# Mutating a nanobody against a Vallitalea Nudix hydrolase

The target is a Nudix hydrolase domain-containing protein from Vallitalea.

Target sequence: MNIEFYDFLSDNDKLKFVVINARYKDEWIFVRHKERDTWEMPGGHIEKDEMPDKAAGRELYEETGAIDYKLIPICDYSVEIDGIKNYGRLYYADVVKLDDLGDFEIAEIMTKEELPTKLTYGEIIPILHKKIVSELELRDYKT

Starting nanobody, numbered sequentially along the chain: QVQLVESGGGLVQPGRSLRLSCAASGYTIDDAFMAWYRQAPGKQRELVASIHVKDRTYYADSVKGRFTISRDNGKNTVYLQMNSLKPEDTAVYYCNVISLNYWGQGTQVTVSS

The two are predicted to dock like this:
Amino acid sequence: MNIEFYDFLSDNDKLKFVVINARYKDEWIFVRHKERDTWEMPGGHIEKDEMPDKAAGRELYEETGAIDYKLIPICDYSVEIDGIKNYGRLYYADVVKLDDLGDFEIAEIMTKEELPTKLTYGEIIPILHKKIVSELELRDYKT
Amino acid sequence: QVQLVESGGGLVQPGRSLRLSCAASGYTIDDAFMAWYRQAPGKQRELVASIHVKDRTYYADSVKGRFTISRDNGKNTVYLQMNSLKPEDTAVYYCNVISLNYWGQGTQVTVSS
Repeated sequence: MNIEFYDFLSDNDKLKFVVINARYKDEWIFVRHKERDTWEMPGGHIEKDEMPDKAAGRELYEETGAIDYKLIPICDYSVEIDGIKNYGRLYYADVVKLDDLGDFEIAEIMTKEELPTKLTYGEIIPILHKKIVSELELRDYKT
Repeated sequence: QVQLVESGGGLVQPGRSLRLSCAASGYTIDDAFMAWYRQAPGKQRELVASIHVKDRTYYADSVKGRFTISRDNGKNTVYLQMNSLKPEDTAVYYCNVISLNYWGQGTQVTVSS
């Protein structure tokens, strides 16, 4: 498994995923799908002809109920497993307000200051989370 | 590029109605997160209403039952129907695409005797 980070790719058609590290009341939002006992960041596939930022907002709402937030693109990434390379875009969201979930795929959300112990994709999520946090420290608090 | 143009504001007496429009270009609104915010002089911008996937809606407590957000996908336009207007509704009203942080220039609504 190999993970690489990029400044934003010029060809959005390569992007398959969006991943959002969302903060609410000074804690990070994690989601658990109904069929799993593991936690992950909000995110999912970009739909056909969908702008990445639209996909990020859609996934964030569908999985957490976020209705008032600021969405910041962070960077692009790739994950290569067994010779197959997939690309995604990382986001930060500063969430002000959550509404009730109407989603049938998410069983629950939680907020924590640190990563949960039972992670979906336990090798990937910590790397992506740390990348987003480090970029925020360089940009938002140093300008 | 994406552009949002608000219209329909004006000066009205308390108890009257206005309908605000937000015409979008360069962006398809049909399942987008569209919102109306407002800002009165000296106050912070606040969320008034939003419309989400599957046309789920949210309203601030101060406007529930009086305001209705809707969209017309054929016209690529979002509306805010404002009934029973009060002086406290006086503000500049902004249309916003939440996920993209795109804002219009705003339209003034003034409710005064």

All structures and binding effects here are computed predictions, not measurements.

## F33N

With F33N in place, binding is predicted to be much stronger than for the starting nanobody. Phe33, in CDR1, lies against the target's Gly57, Tyr61 and Tyr69. Asn33 instead hydrogen-bonds to the Gly57 backbone and to Tyr69, so this spot seems to suit a compact amide better than a ring. Elsewhere, the binder's Val53 reaches target Glu62, while its Tyr58 loses a hydrogen bond to target Lys97. This mutant becomes the template.

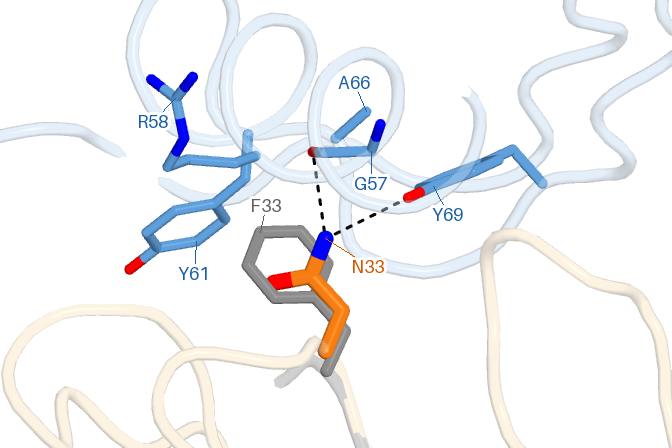
F33N near Gly57, Tyr61 and Tyr69, with the old side chain gray, the new one orange and target residues blue. Here and below, any dashes link polar atoms that lie close in one sampled model; only those that persist from model to model count as bonds in the text.

## D31N + V53N

If the binder takes D31N + V53N, the complex is expected to form more readily. Position 31, in CDR1, only grazes target Lys54 either way. In CDR2, Val53 rests on the target's Arg58, Tyr61, Glu62 and Phe104; Asn53 keeps Arg58 and Glu62 and hydrogen-bonds to the glutamate. The binder's Arg56 also settles against Tyr61, and its Ser99 bonds to the backbone of target Asp53. The polar partner for Glu62 is a plausible explanation, but neither mutation is tested alone. Both join the template.

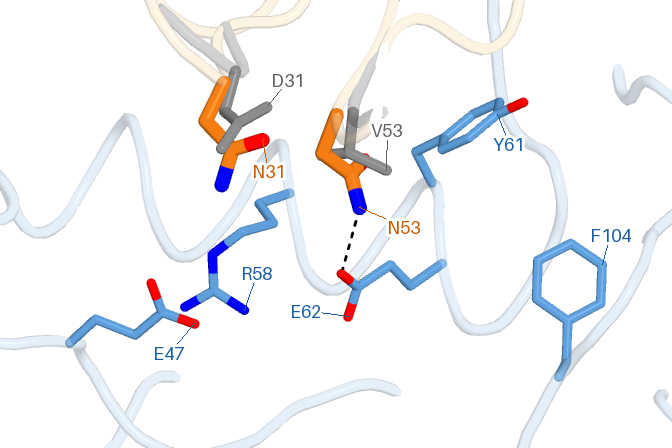
D31N + V53N, with target Arg58, Tyr61, Glu62 and Phe104.

## S50F + R56D

Under S50F + R56D, the predicted interaction is strongly disfavoured, and no reliable pose emerges. In the template's CDR2, Ser50 just brushes target Ile67, and Arg56 lies on Tyr61 and Phe104. A ring at 50 may be too bulky, or an aspartate may be repelled by the target's nearby Glu62 and Asp103. The template stays.

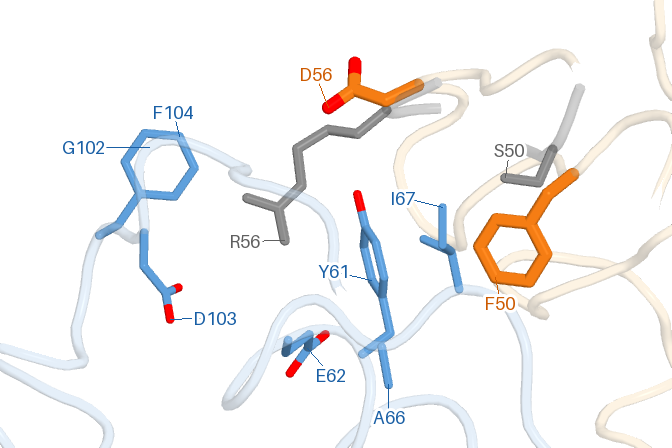
S50F + R56D, with target Tyr61, Glu62, Ile67, Asp103 and Phe104.

## N33E

Here's my read on N33E: probably a large loss in predicted affinity. The mutant cannot be placed with confidence. Asn33 can donate hydrogen bonds to the target's Gly57 backbone and Tyr69, whereas glutamate is longer, charged and normally only an acceptor. Polarity alone seems insufficient, and Asn33 stays.

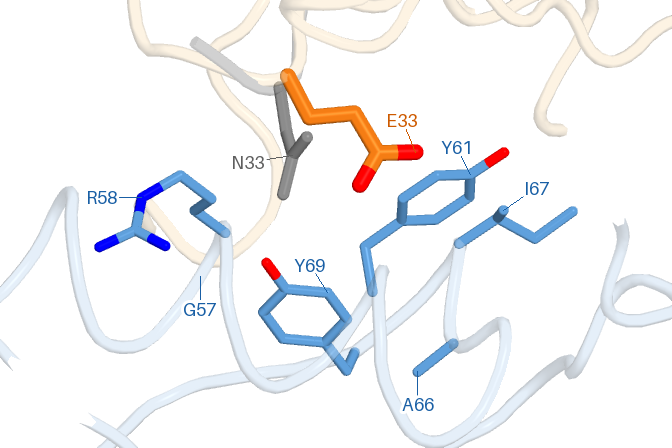
N33E laid onto the template's pose, near target Gly57, Tyr61 and Tyr69.

## L100F

With L100F in place, modelled binding is weaker than for the template. Leu100, in CDR3, leans on target Asp53, and phenylalanine spreads onto Met51 and Lys54 as well. However, the binder's Ser99 loses its bond to the Asp53 backbone, and Arg56 leaves Tyr61. I suspect the ring nudges the binder out of position, so Leu100 remains.

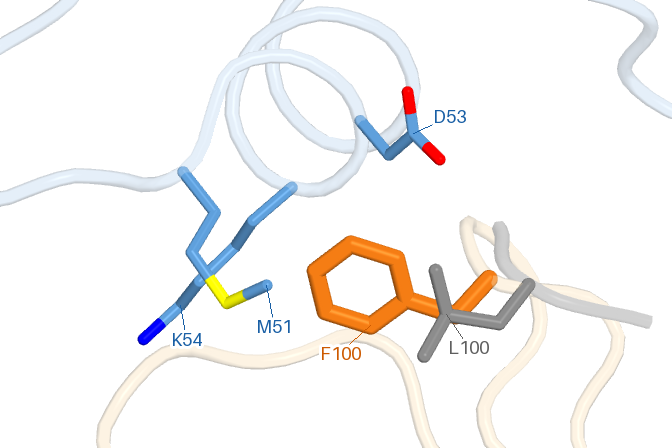
L100F beside target Met51, Asp53 and Lys54.

## R56L

If the binder takes R56L, the complex is predicted to form about as readily. Leucine covers the target's Tyr61 and Phe104 as arginine does. This suggests that the hydrocarbon part of the side chain does the work and the positive charge is dispensable. The template keeps Arg56.

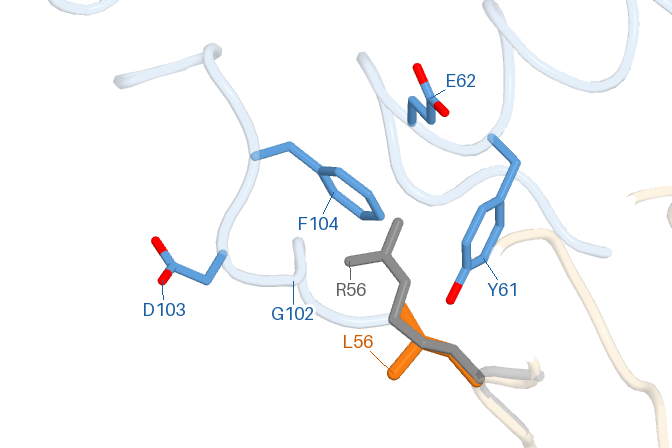
R56L beside target Tyr61, Asp103 and Phe104.

## S50M + I98V

Under S50M + I98V, the computed interaction is heavily disfavoured, leaving no trustworthy pose. Methionine adds bulk where Ser50 skims target Ile67, while valine shortens Ile98, the CDR3 residue resting on target Tyr69. Crowding, lost packing or both could be responsible. Neither mutation is kept.

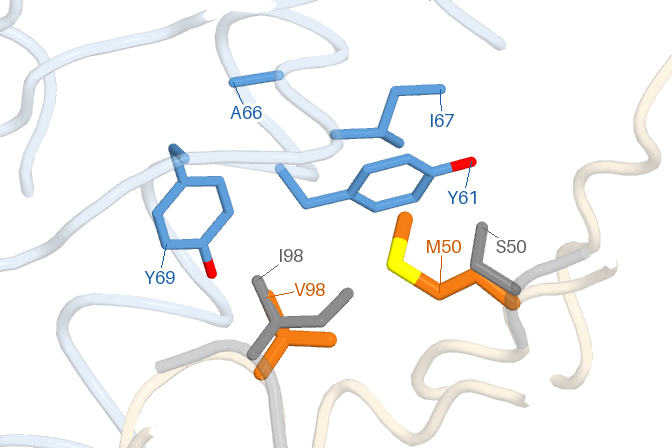
S50M + I98V, with target Tyr61, Ile67 and Tyr69.

## I98F

My read on I98F is a probable drop in predicted affinity. Ile98 sits on target Tyr69, and Phe98 extends along that strand to Ile67 and Asp68. The contacts themselves don't explain the drop, though a ring may fit awkwardly beside the charged Asp68. Ile98 is retained.

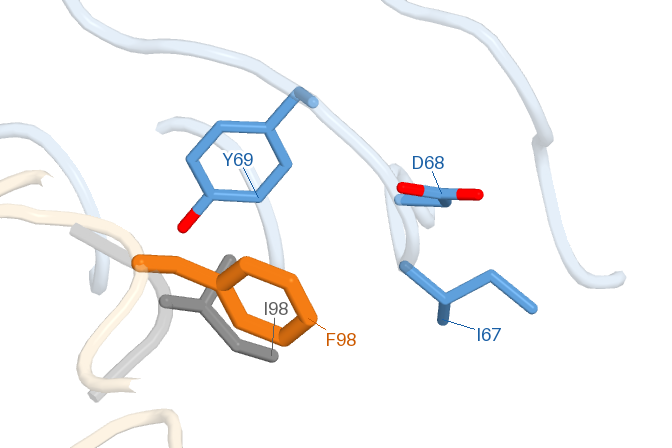
I98F against target Ile67, Asp68 and Tyr69.

## T28E

With T28E in place, predicted binding is about the same as for the template. This CDR1 position makes a backbone hydrogen bond to target Lys54, which survives the swap. Glutamate gains no salt bridge with the lysine, so the side chain appears to matter little. Thr28 stays.

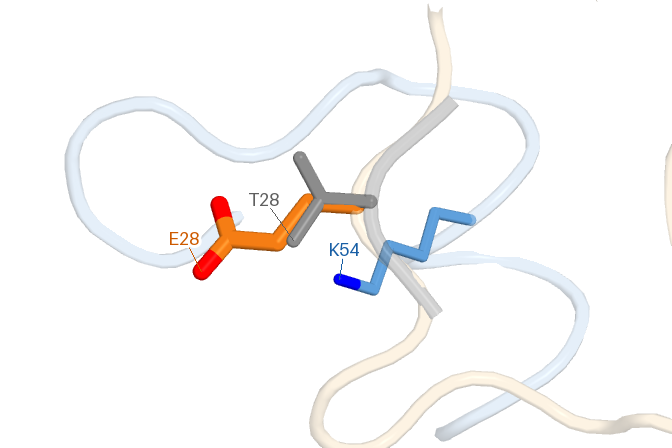
T28E beside target Lys54.

## Y58S

If the binder takes Y58S, the complex is expected to form far less readily. Tyr58, in CDR2, lies across the target's Ile67 and Lys97, while serine makes only glancing contact with the target's Ile67 and Asp99. A hydroxyl apparently cannot replace the broad face of the ring. The template is unchanged.

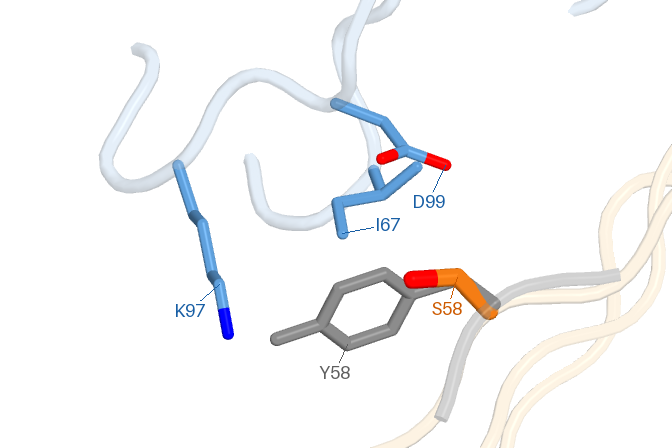
Y58S near target Ile67, Lys97 and Asp99.

## L100F + N101D

Under L100F + N101D, the modelled interaction is disfavoured. Phe100 again extends from target Asp53 onto Met51 and Lys54, and the binder's Ser99 again loses its hydrogen bond. Position 101, also in CDR3, hardly reaches target Lys70 as either asparagine or aspartate. Since L100F alone is also predicted to weaken binding, it is the likelier cause. Both are dropped.

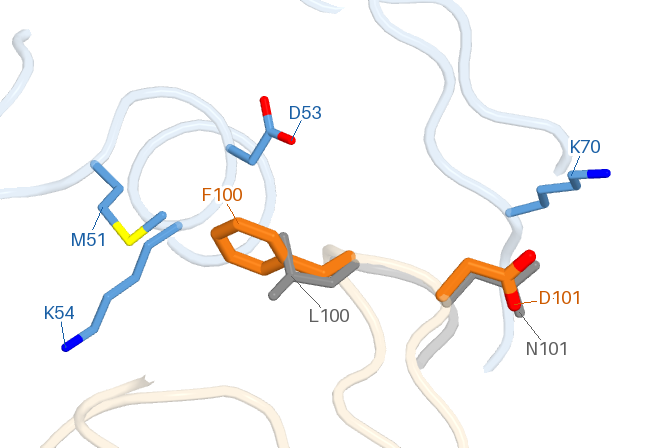
L100F + N101D, with target Met51, Asp53, Lys54 and Lys70.

## Y58R

For Y58R, my read is that predicted affinity probably falls sharply. No dependable pose is found. Arginine is long enough to replace tyrosine, but it removes the aromatic ring from target Ile67 and brings a positive charge toward Lys97. Together with Y58S, this suggests that the ring matters. Tyr58 remains.

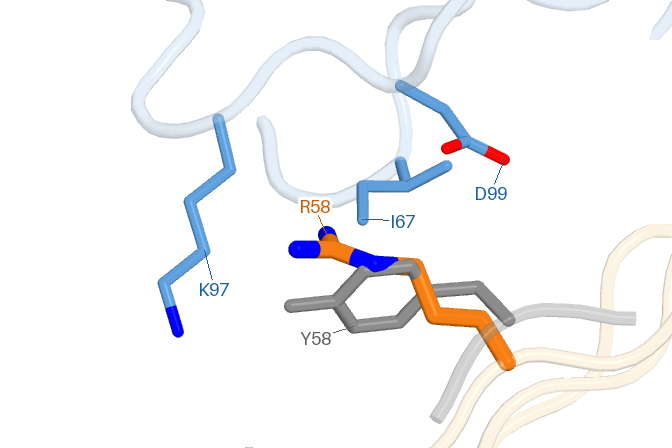
Y58R near target Ile67, Lys97 and Asp99.

## S99D

With S99D in place, binding is computed to be stronger than for the template. In CDR3, Ser99 hydrogen-bonds to the backbone of target Asp53. Aspartate trades that for a bond to Tyr69 and nestles against Gly57 and Leu71, bridging the target's helix and strand. A carboxylate is a good acceptor for a tyrosine hydroxyl, which may explain the gain, even though the binder's Asn53 loses touch with target Arg58. S99D enters the template.

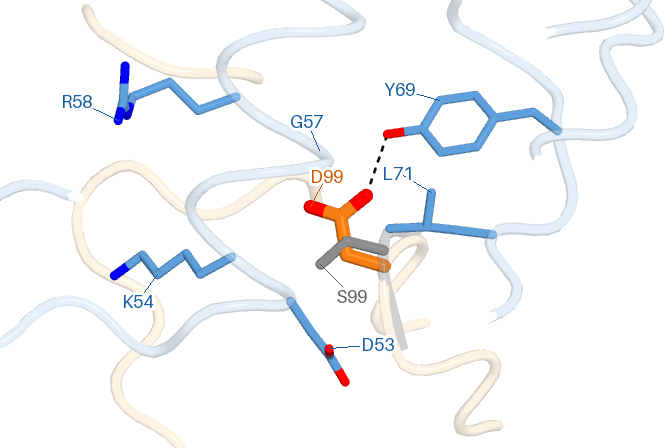
S99D among target Asp53, Gly57, Tyr69 and Leu71.

## Y58N + L100E

If the binder takes Y58N + L100E, the complex is predicted to form much less readily, and its pose becomes uncertain. Asparagine removes the ring that covers the target's Ile67, Lys97 and Asp99, while glutamate puts a negative charge where Leu100 meets target Asp53. Earlier mutants show that position 58 is sensitive, but repulsion at 100 could contribute. Neither is carried forward.

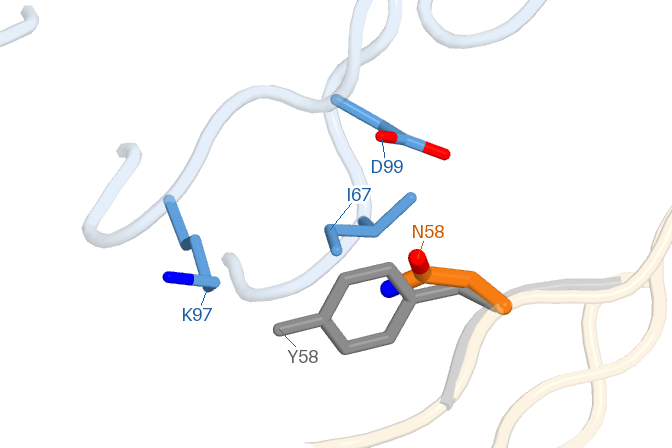
Y58N laid onto the template's pose, near target Ile67, Lys97 and Asp99.

## S50G

Under S50G, the predicted interaction is essentially unaffected. Serine's light touch on target Ile67 disappears, and the binder's Asn53 regains target Arg58. The serine side chain seems to contribute little, but with no gain from removing it, the template keeps Ser50.

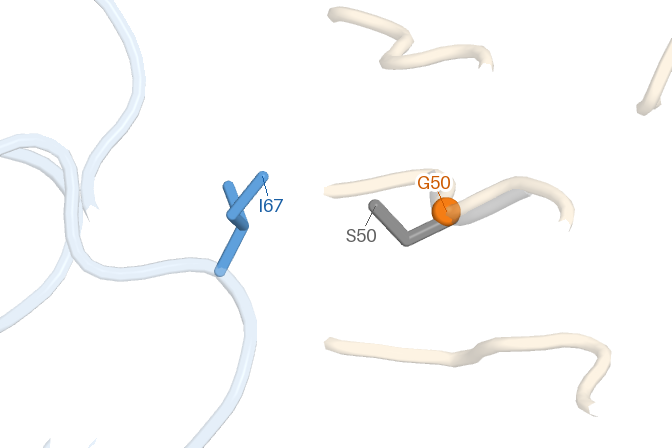
S50G near target Ile67.

## S50I

Here's my read on S50I: probably a steep loss in modelled affinity. Unlike serine, isoleucine presses on target Ile67. The binder's Lys54 gains a salt bridge to target Glu62, and Leu100 reaches target Met51. However, packing is lost between framework Tyr37 and target Asp68, framework Leu47 and target Ile67, and Tyr58 and target Asp99. I infer that bulk at 50 wedges this side of the interface apart, which also fits the mutants containing S50F and S50M. Ser50 stays.

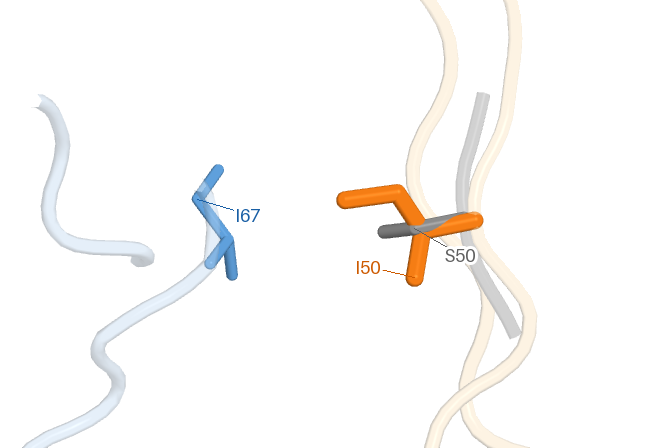
S50I beside target Ile67.

## What the target asks of a binder

The best design carries D31N + F33N + V53N + S99D. It has a confidently modelled interface and is predicted to bind much more strongly than the starting nanobody.

Final sequence: QVQLVESGGGLVQPGRSLRLSCAASGYTIDNANMAWYRQAPGKQRELVASIHNKDRTYYADSVKGRFTISRDNGKNTVYLQMNSLKPEDTAVYYCNVIDLNYWGQGTQVTVSS

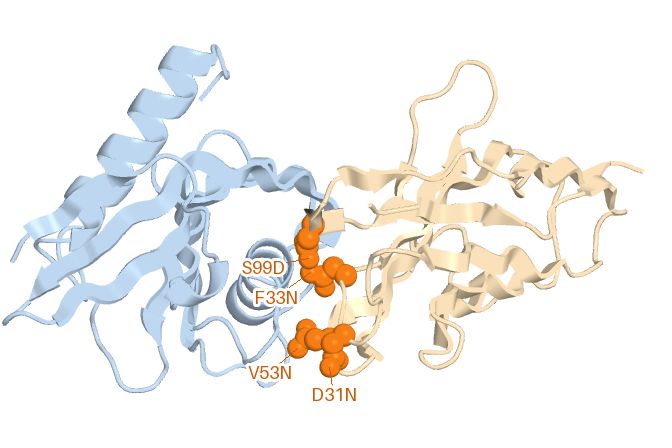
The final complex, with the target pale blue, the binder pale orange and mutated side chains as orange spheres.

The predictions favor short polar side chains around the target's Gly57 and Tyr69: asparagine at binder position 33 and aspartate at 99. Asn53 offers target Glu62 a hydrogen bond, though its benefit is not separated from that of Asn31.

Around these, they favor tyrosine at 58 over target Ile67 and Lys97, isoleucine at 98 on Tyr69, and leucine at 100 by Asp53. Arginine or leucine at 56 can cover Tyr61 and Phe104, with arginine also forming a salt bridge to Asp103 in the final model. Position 28 holds target Lys54 through its backbone and tolerates glutamate. The binder's Tyr27, Asp30, Tyr37, Leu47 and His52 also contact the target but are untested.

The predictions argue against bulk at 50, where serine or glycine fits, and against phenylalanine at 33, 98 or 100, glutamate at 33, and loss of the ring at 58.